User: The target is the FeS assembly protein from Entomoplasmatales.

Target sequence: MFNKADKIQLRQIIMEHYTEPENKGLIKNEKAIIKFQDSPTCSDEINVQLLIENNKIINARFDGNACAISTASTDILSSKLINLTLSEAEEQLVNYYNMIAGNDYNEQILDELIAFWEINKQGNRINCALLGADGFRKILKGEE

Starting nanobody, numbered sequentially along the chain: EVQLVESGGGLVQAGGSLRLSCVASGISLKDGLLAWYRQPPGNERDWVATIIDDSTSYADSVKGRFTVSRDNAKNTLYLQMNSLEPEDTATYYCWDVRHNIWGQGTLVTVSS

Predicted complex (target, then binder):
Amino acid sequence: MFNKADKIQLRQIIMEHYTEPENKGLIKNEKAIIKFQDSPTCSDEINVQLLIENNKIINARFDGNACAISTASTDILSSKLINLTLSEAEEQLVNYYNMIAGNDYNEQILDELIAFWEINKQGNRINCALLGADGFRKILKGEE
Amino acid sequence: EVQLVESGGGLVQAGGSLRLSCVASGISLKDGLLAWYRQPPGNERDWVATIIDDSTSYADSVKGRFTVSRDNAKNTLYLQMNSLEPEDTATYYCWDVRHNIWGQGTLVTVSS
């Protein structure tokens, strides 16, 4: 459990995932679904990718040119989504959205995503923190 | 031009009801991450309710009394407020979280 009050720890989480992302680089797989994400409020441009088999996320990847907030949040989310069912992935994303919006949320399932718990106090950074999440959500909503 | 405009505020007796509306122009509220906040006199803005698609969340102080909903055809976010109490007195704001756009607010005054 990460300590929300430890600002040094939270910044370190962001920088580690920015400089050494675990899930950056798209895979070549015809079954994988890719969604492009950009934003008029930040100059980031990324692609997010999910490989879904039998109602489970087998792999989650991303690539592109993005700031530390977009890169780190997308990388951490990618790791959290792998091996989840589509329903579990939706629950993870909704919980993350609740945190970003300043709502009540389940802190226990956020793990490293807690690094973004105060991002809503930096209004022009909100879109950066949601860029990857929105892309993954668009893929999930298109799965029928 | 992108705008959110709240309406429906006013003076109401304790125990009464109001429905607030937030009409969007220049952006679509479909699939949005949308919230209601309120600012009591002399205080900071407090979270009230959030809607994400069909999923809703509420502050403990309003659970069971307030309902957030969205009408995509009218591009409008609603807050139905029942069993109002004097502590609900505040200016109510709608917020499009992803675009970081706030409305100008609508005043609700609940008298005892």
């Amino acid at each position: 459990m990460f300590n929300k009050a430890d600002k040094i720890q939270l910044r370190q989480i962001i920088m580690e995932h920015y400089t050494e992302p675990e899930n950056k680089g798209l895979i070549k797989n015809e079954k994988a679904i890719i969604k492009f994400q950009d934003s008029p409020t930040c100059s980031d441009e990324i692609n997010v990718q999910l490989l879904i088999e039998n109602n489970k996320i087998i792999n989650a990847r991303f690539d592109g040119n993005a700031c530390a907030i977009s890169t780190a949040s997308t990388d951490i989310l990618s790791s959290k989504l792998i091996n989840l069912t589509l329903s579990e992935a939706e629950e993870q994303l909704v919980n993350y959205y609740n945190m970003i919006a300043g709502n009540d949320y389940n802190e226990q399932i956020l793990d490293e995503l807690i690094a973004f718990w105060e991002i809503n106090k930096q209004g022009n950074r909100i879109n950066c923190a949601l860029l990857g999440a929105d892309g993954f959500r668009k893929i999930l909503k298109g799965e029928e | 031009e992108v705008q959110l405009v709240e309406s429906g505020g006013g003076l109401v007796q304790a125990g009464g009801s109001l429905r607030l509306s937030c009409v969007a122009s220049g952006i679509s509220l479909k699939d949005g991450l949308l919230a209601w906040y309120r600012q009591p006199p002399g205080n900071e803005r407090d979270w009230v309710a959030t809607i994400i698609d069909d999923s809703t969340s509420y502050a403990d102080s309003v659970k069971g009394r307030f309902t957030v909903s969205r009408d995509n055809a009218k591009n409008t976010l609603y807050l139905q407020m029942n069993s109002l109490e004097p502590e609900d007195t505040a200016t109510y704001y709608c917020w499009d979280v992803r675009h970081n756009i706030w409305g100008q607010g609508t005043l609700v005054t609940v008298s005892s």

Advisor: Every structure and every effect on binding here is a computational prediction, not a measurement.

User: What does p.Leu33Asn + p.Ser57Val do to the nanobody?

Advisor: The pair is predicted to be harmful, so the starting design stays. Leu33 in CDR1 rests against the target's Tyr97 and Ala101, while Ser57 in CDR2 grazes its Asn98 and Asn103. The variant cannot be placed reliably. Polar asparagine may suit that hydrophobic patch poorly, but either substitution could be responsible.

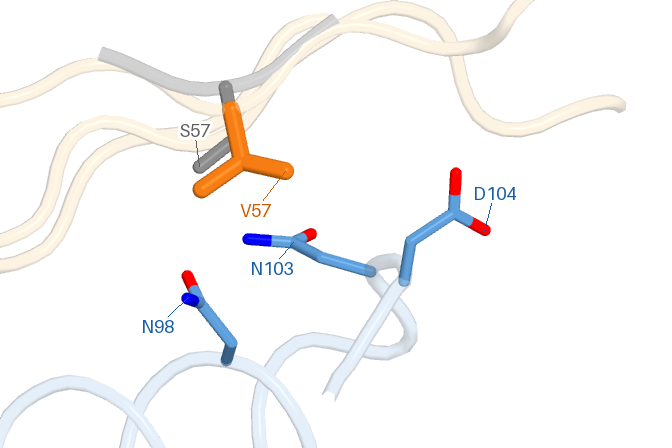
Here p.Ser57Val is laid onto the earlier pose near target Asn98, Asn103 and Asp104, with the old side chain gray, the new orange and target residues blue. Dashes in these pictures mark polar contacts in a single prediction; the discussion ignores those that don't recur across predictions.

User: How about p.Asp53Ser + p.Tyr58Phe in CDR2?

Advisor: Predicted binding is greatly reduced, and both are dropped. Asp53 forms a salt bridge with the target's Arg137, whereas Tyr58 has no consistent contact. No dependable pose emerges, and the lost charge pair is the likelier cause, though it is not isolated.

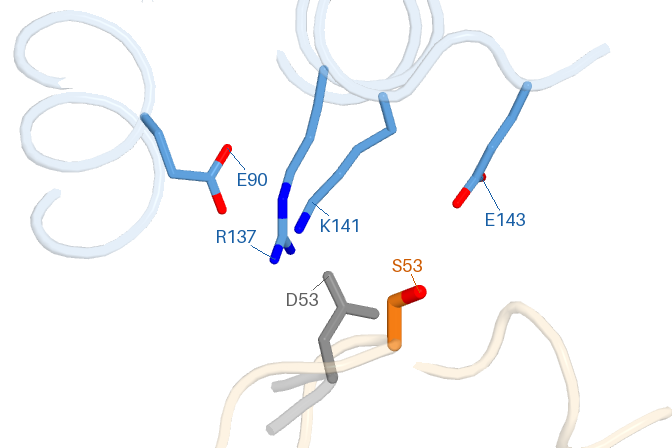
The site of p.Asp53Ser, with target Glu90, Arg137, Lys141 and Glu143.

User: And p.Arg98His + p.Asn100Asp in CDR3?

Advisor: This comes out ahead in the prediction and becomes the best design so far. His98 keeps arginine's contact with the target's Leu130 and replaces the salt bridge to Asp134 with packing and a hydrogen bond. Asp100 still lies against target Gly123 and adds Ile126. Elsewhere, the binder's Asp53 packs against Arg137 and its Ser57 hydrogen-bonds to target Asn98. The loop may sit more snugly, but the credit belongs to the pair.

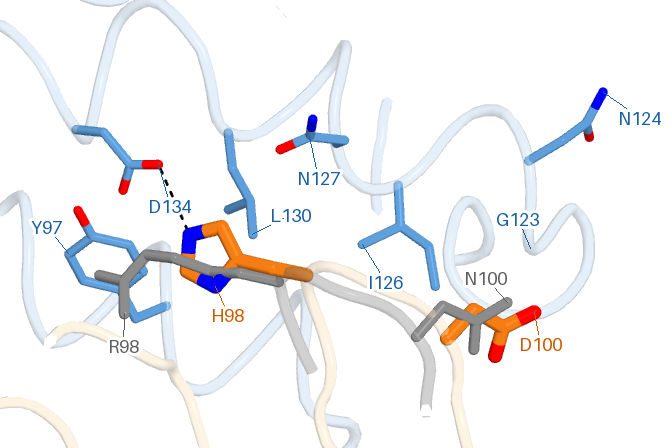
Substitutions p.Arg98His + p.Asn100Asp, with target residues including Gly123, Ile126, Leu130 and Asp134.

User: What happens with p.Ser55Tyr in CDR2?

Advisor: It is predicted to be helpful and is carried forward. Serine only brushes the target's Val94, while tyrosine packs against it and hydrogen-bonds to Glu90. The larger side chain probably covers helix surface that serine leaves open. The binder's Asp31 also gains a salt bridge to target Lys141.

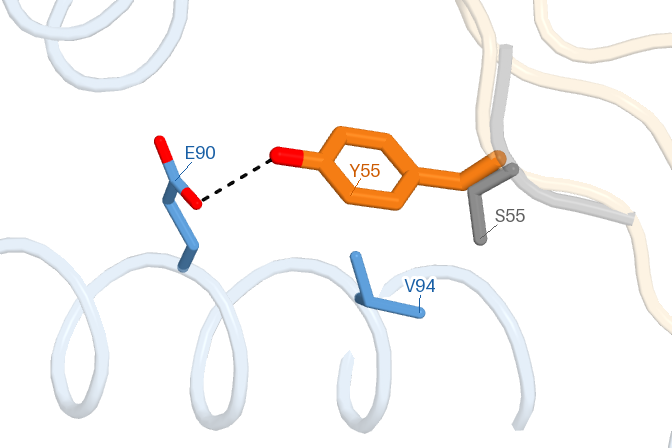
Substitution p.Ser55Tyr beside target Glu90 and Val94.

User: What about p.Ile52Thr in the same loop?

Advisor: That design is predicted to bind much more weakly and is set aside. Ile52 lies against the target's Tyr97 and Arg137, and with threonine the pose becomes uncertain. A smaller, more polar side chain presumably fits less well against the aromatic ring and the arginine.

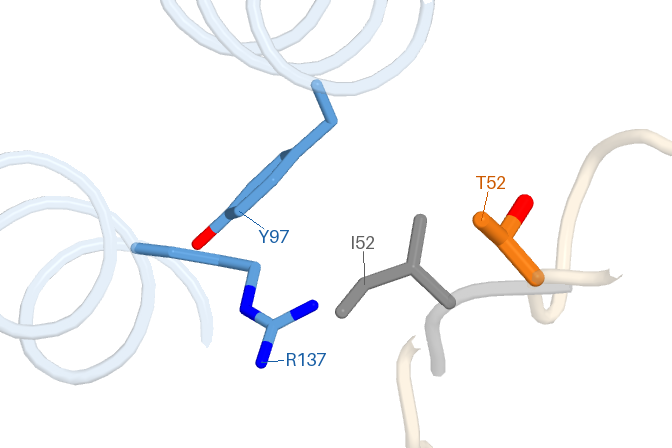
Substitution p.Ile52Thr beside target Tyr97 and Arg137.

User: How does p.Trp95Phe in CDR3 fare?

Advisor: It is computed to be strongly unfavorable, so tryptophan stays. Trp95 touches the target's Ala101 and Asn120, but phenylalanine holds no lasting contact. The binder's Val97 also loses target Ile126, and its Asp100 loses Gly123 and Ile126. The larger ring seems to brace the loop against the target.

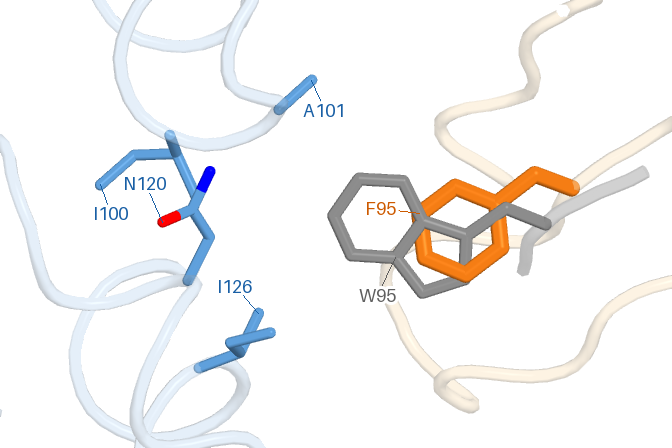
The site of p.Trp95Phe, with target Ile100, Ala101, Asn120 and Ile126.

User: What does p.Leu33Phe + p.Ile52Thr give?

Advisor: It comes out far behind the best design so far in the prediction and is discarded. Both original side chains press on the target's Tyr97, and the variant has no trustworthy placement. Thr52 alone already carries a large predicted penalty, so this shows only that Phe33 does not rescue it.

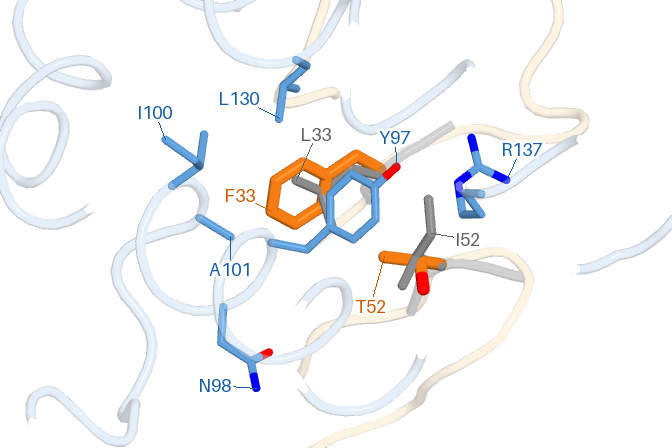
Substitutions p.Leu33Phe + p.Ile52Thr laid onto the earlier pose, near target Tyr97, Ala101 and Arg137.

User: And p.Gly32Ser in CDR1?

Advisor: Predicted binding is improved, and serine is kept. Neither residue makes a stable contact with the target, so contacts do not explain the gain. Serine might restrict the loop's flexibility, but that is conjecture.

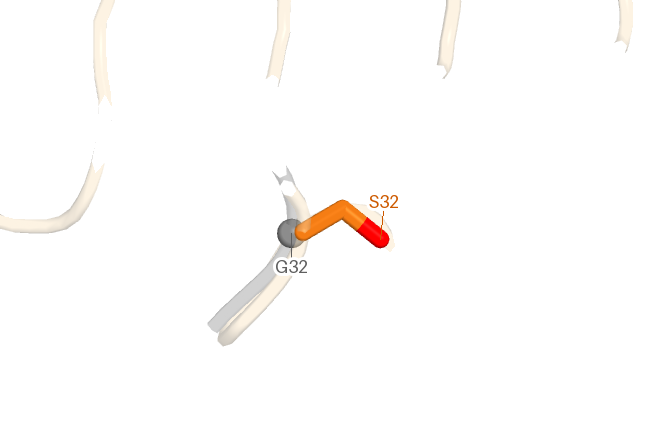
Substitution p.Gly32Ser, with no target residue close enough to be drawn.

User: What is the effect of p.Thr50Val + p.Tyr55Leu in CDR2?

Advisor: The pair is computed to be favorable, giving a new best design so far. Val50 gives up threonine's hydrogen bond and packing with the target's Asn103, and only skims Asn98, Ala101 and Asn103. Leu55 still packs against target Glu90 and Val94, without tyrosine's hydrogen bond, suggesting that coverage is what counts there.

In the framework, Tyr37 gains a hydrogen bond to the backbone of target Gly102, and Trp47 switches its hydrogen bond from Asn103 to Asp104. Meanwhile, the binder's Leu33 loses Ala101, and its Asp31 loses a backbone hydrogen bond with Arg137. The new framework bonds may outweigh the losses, though neither substitution can be credited alone.

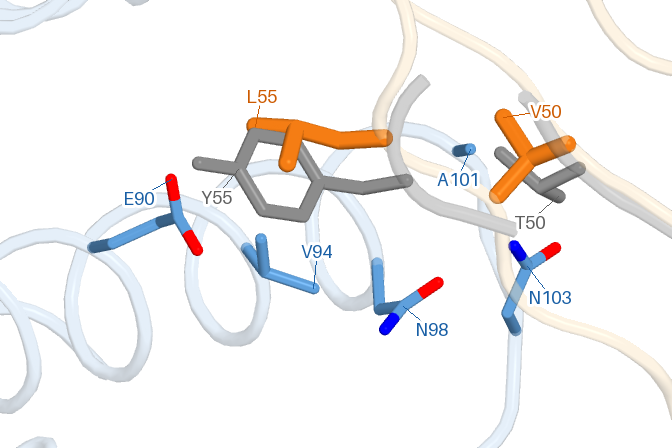
Substitutions p.Thr50Val + p.Tyr55Leu, with target Glu90, Val94, Asn98, Ala101 and Asn103.

User: How about p.Ile52Leu + p.His99Arg?

Advisor: This design is predicted to bind more weakly and is not adopted. Like isoleucine, Leu52 contacts the target's Tyr97 and Arg137, while CDR3 position 99 has no regular contact either way. The binder's Asp54 gains a salt bridge to Arg137 and its Val97 moves from target Ile126 to Ala101, but Trp47 loses its hydrogen bond to Asp104. The interface appears to shift.

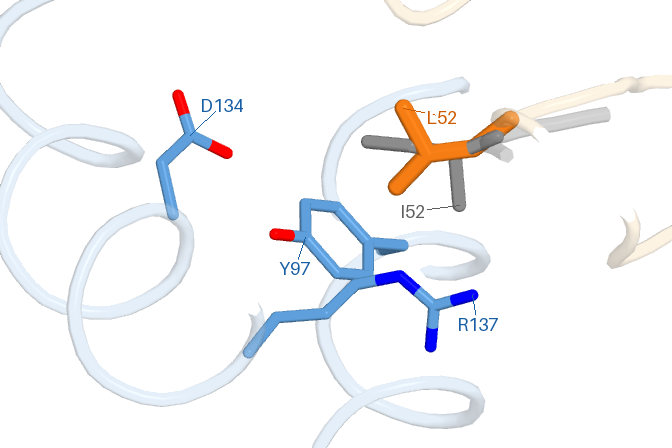
The p.Ile52Leu site in the double variant, with target Tyr97, Asp134 and Arg137.

User: And p.Ile52Leu alone?

Advisor: It is predicted to be very harmful, so Ile52 remains. Leucine keeps the same target partners, and the binder's Val50 and Leu55 gain packing on Asn103 and Arg137, respectively. However, the framework hydrogen bonds to target Gly102 and Asp104 disappear, as does Asp53's packing on Arg137. Isoleucine's branching may set how the whole binder sits. Arg99 apparently softens the loss in the previous design, for reasons its contacts do not reveal.

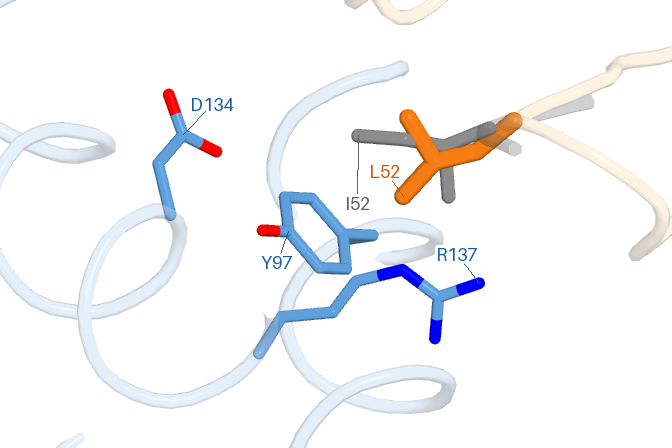
Substitution p.Ile52Leu alone, with target Tyr97, Asp134 and Arg137.

User: What about p.Ile52Phe + p.His98Arg?

Advisor: Predicted binding is sharply reduced, and neither is kept. Ile52 sits against the target's Tyr97 and Arg137, and His98 against Leu130 and Asp134, but the variant has no credible pose. Since the starting design accommodates Arg98, crowding by Phe52 is the likelier culprit, although both could contribute.

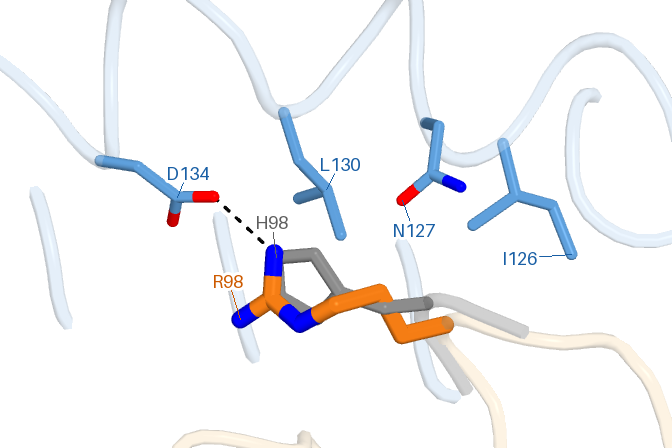
The site of p.His98Arg, with target Ile126, Asn127, Leu130 and Asp134.

User: How does p.Asp31Arg + p.Val97Met turn out?

Advisor: It falls far behind in the prediction and is dropped. In CDR1, Asp31 sits near the target's like-charged Glu143. Arginine makes that a salt bridge and packs against Lys138, but approaches the positive Arg137. In CDR3, Met97 keeps target Ile126 and adds Ala101, and the binder's Leu33 gains Leu130. Yet the framework hydrogen bonds to Gly102 and Asp104 are lost, along with Asp53's packing on Arg137. Repulsion or extra bulk may displace the binder.

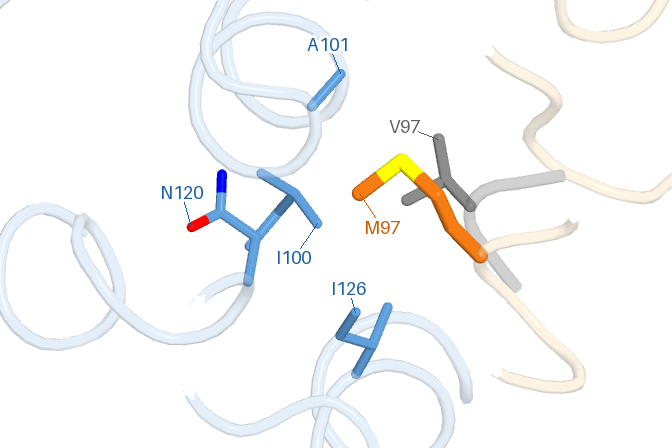
The site of p.Val97Met, with target Ile100, Ala101, Asn120 and Ile126.

User: What does p.Leu33Thr do?

Advisor: It is computed to be highly unfavorable, so leucine stays. Leu33 packs against the target's Tyr97, and the threonine variant cannot be positioned with confidence. A short, polar side chain probably covers that ring poorly.

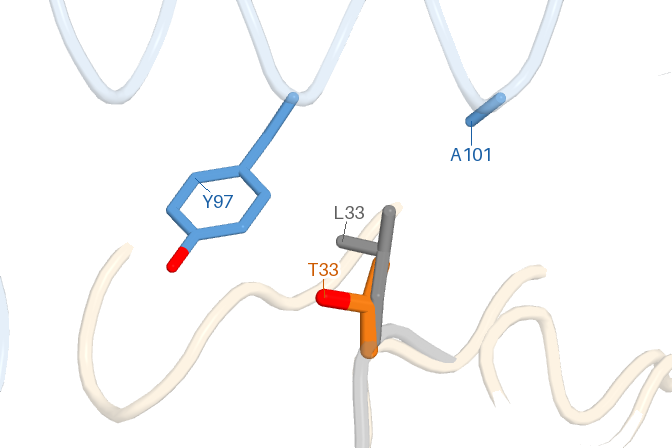
Substitution p.Leu33Thr laid onto the earlier pose, beside target Tyr97 and Ala101.

User: And p.Leu33Met?

Advisor: Predicted binding is reduced, though less than with threonine, and it is not carried forward. Methionine keeps the target's Tyr97 and adds Ala101, but the binder's Val97 loses target Ile126. Hydrophobic character seems to preserve the pose, while leucine's shape may fit better.

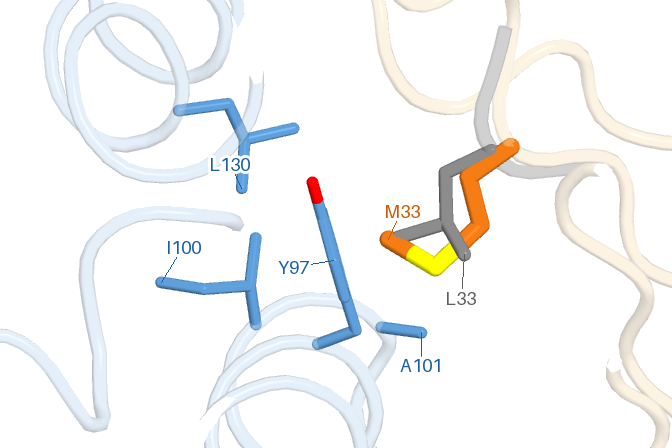
Substitution p.Leu33Met, with target Tyr97, Ile100, Ala101 and Leu130.

User: Which design is best overall?

Advisor: The one carrying p.Gly32Ser + p.Thr50Val + p.Ser55Leu + p.Arg98His + p.Asn100Asp. It is predicted to bind far more tightly than the start, with a confidently modelled interface.

Its sequence is: EVQLVESGGGLVQAGGSLRLSCVASGISLKDSLLAWYRQPPGNERDWVAVIIDDLTSYADSVKGRFTVSRDNAKNTLYLQMNSLEPEDTATYYCWDVHHDIWGQGTLVTVSS

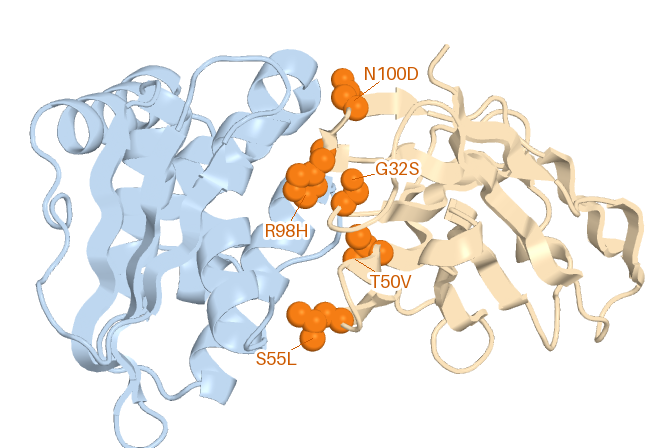
The whole final complex, with the target pale blue, the binder pale orange and side chains that differ from the start as orange spheres.

User: What does this target want from a binder?

Advisor: The predictions favor closely fitted hydrophobic side chains on the target's helices: binder Leu33 and Ile52 against Tyr97, Trp95 against Ala101 and Asn120, Val97 against Ile126, and a sizeable residue such as Leu55 over Glu90 and Val94. Around these, they favor acidic Asp53 facing target Arg137 and Lys141, His98 and Asp100 together along the target's surface from Gly123 to Asp134, and serine at binder position 32. Hydrogen bonds from the binder's Tyr37 and Trp47 to the target's Ala101 to Asp104 stretch, and from Ser57 to Asn98, complete the interface.

The predictions argue against polar residues at binder positions 33 and 52, a smaller ring at 95, and even conservative swaps of Leu33 or Ile52. They also caution against adding local contacts at the expense of the framework's hydrogen bonds.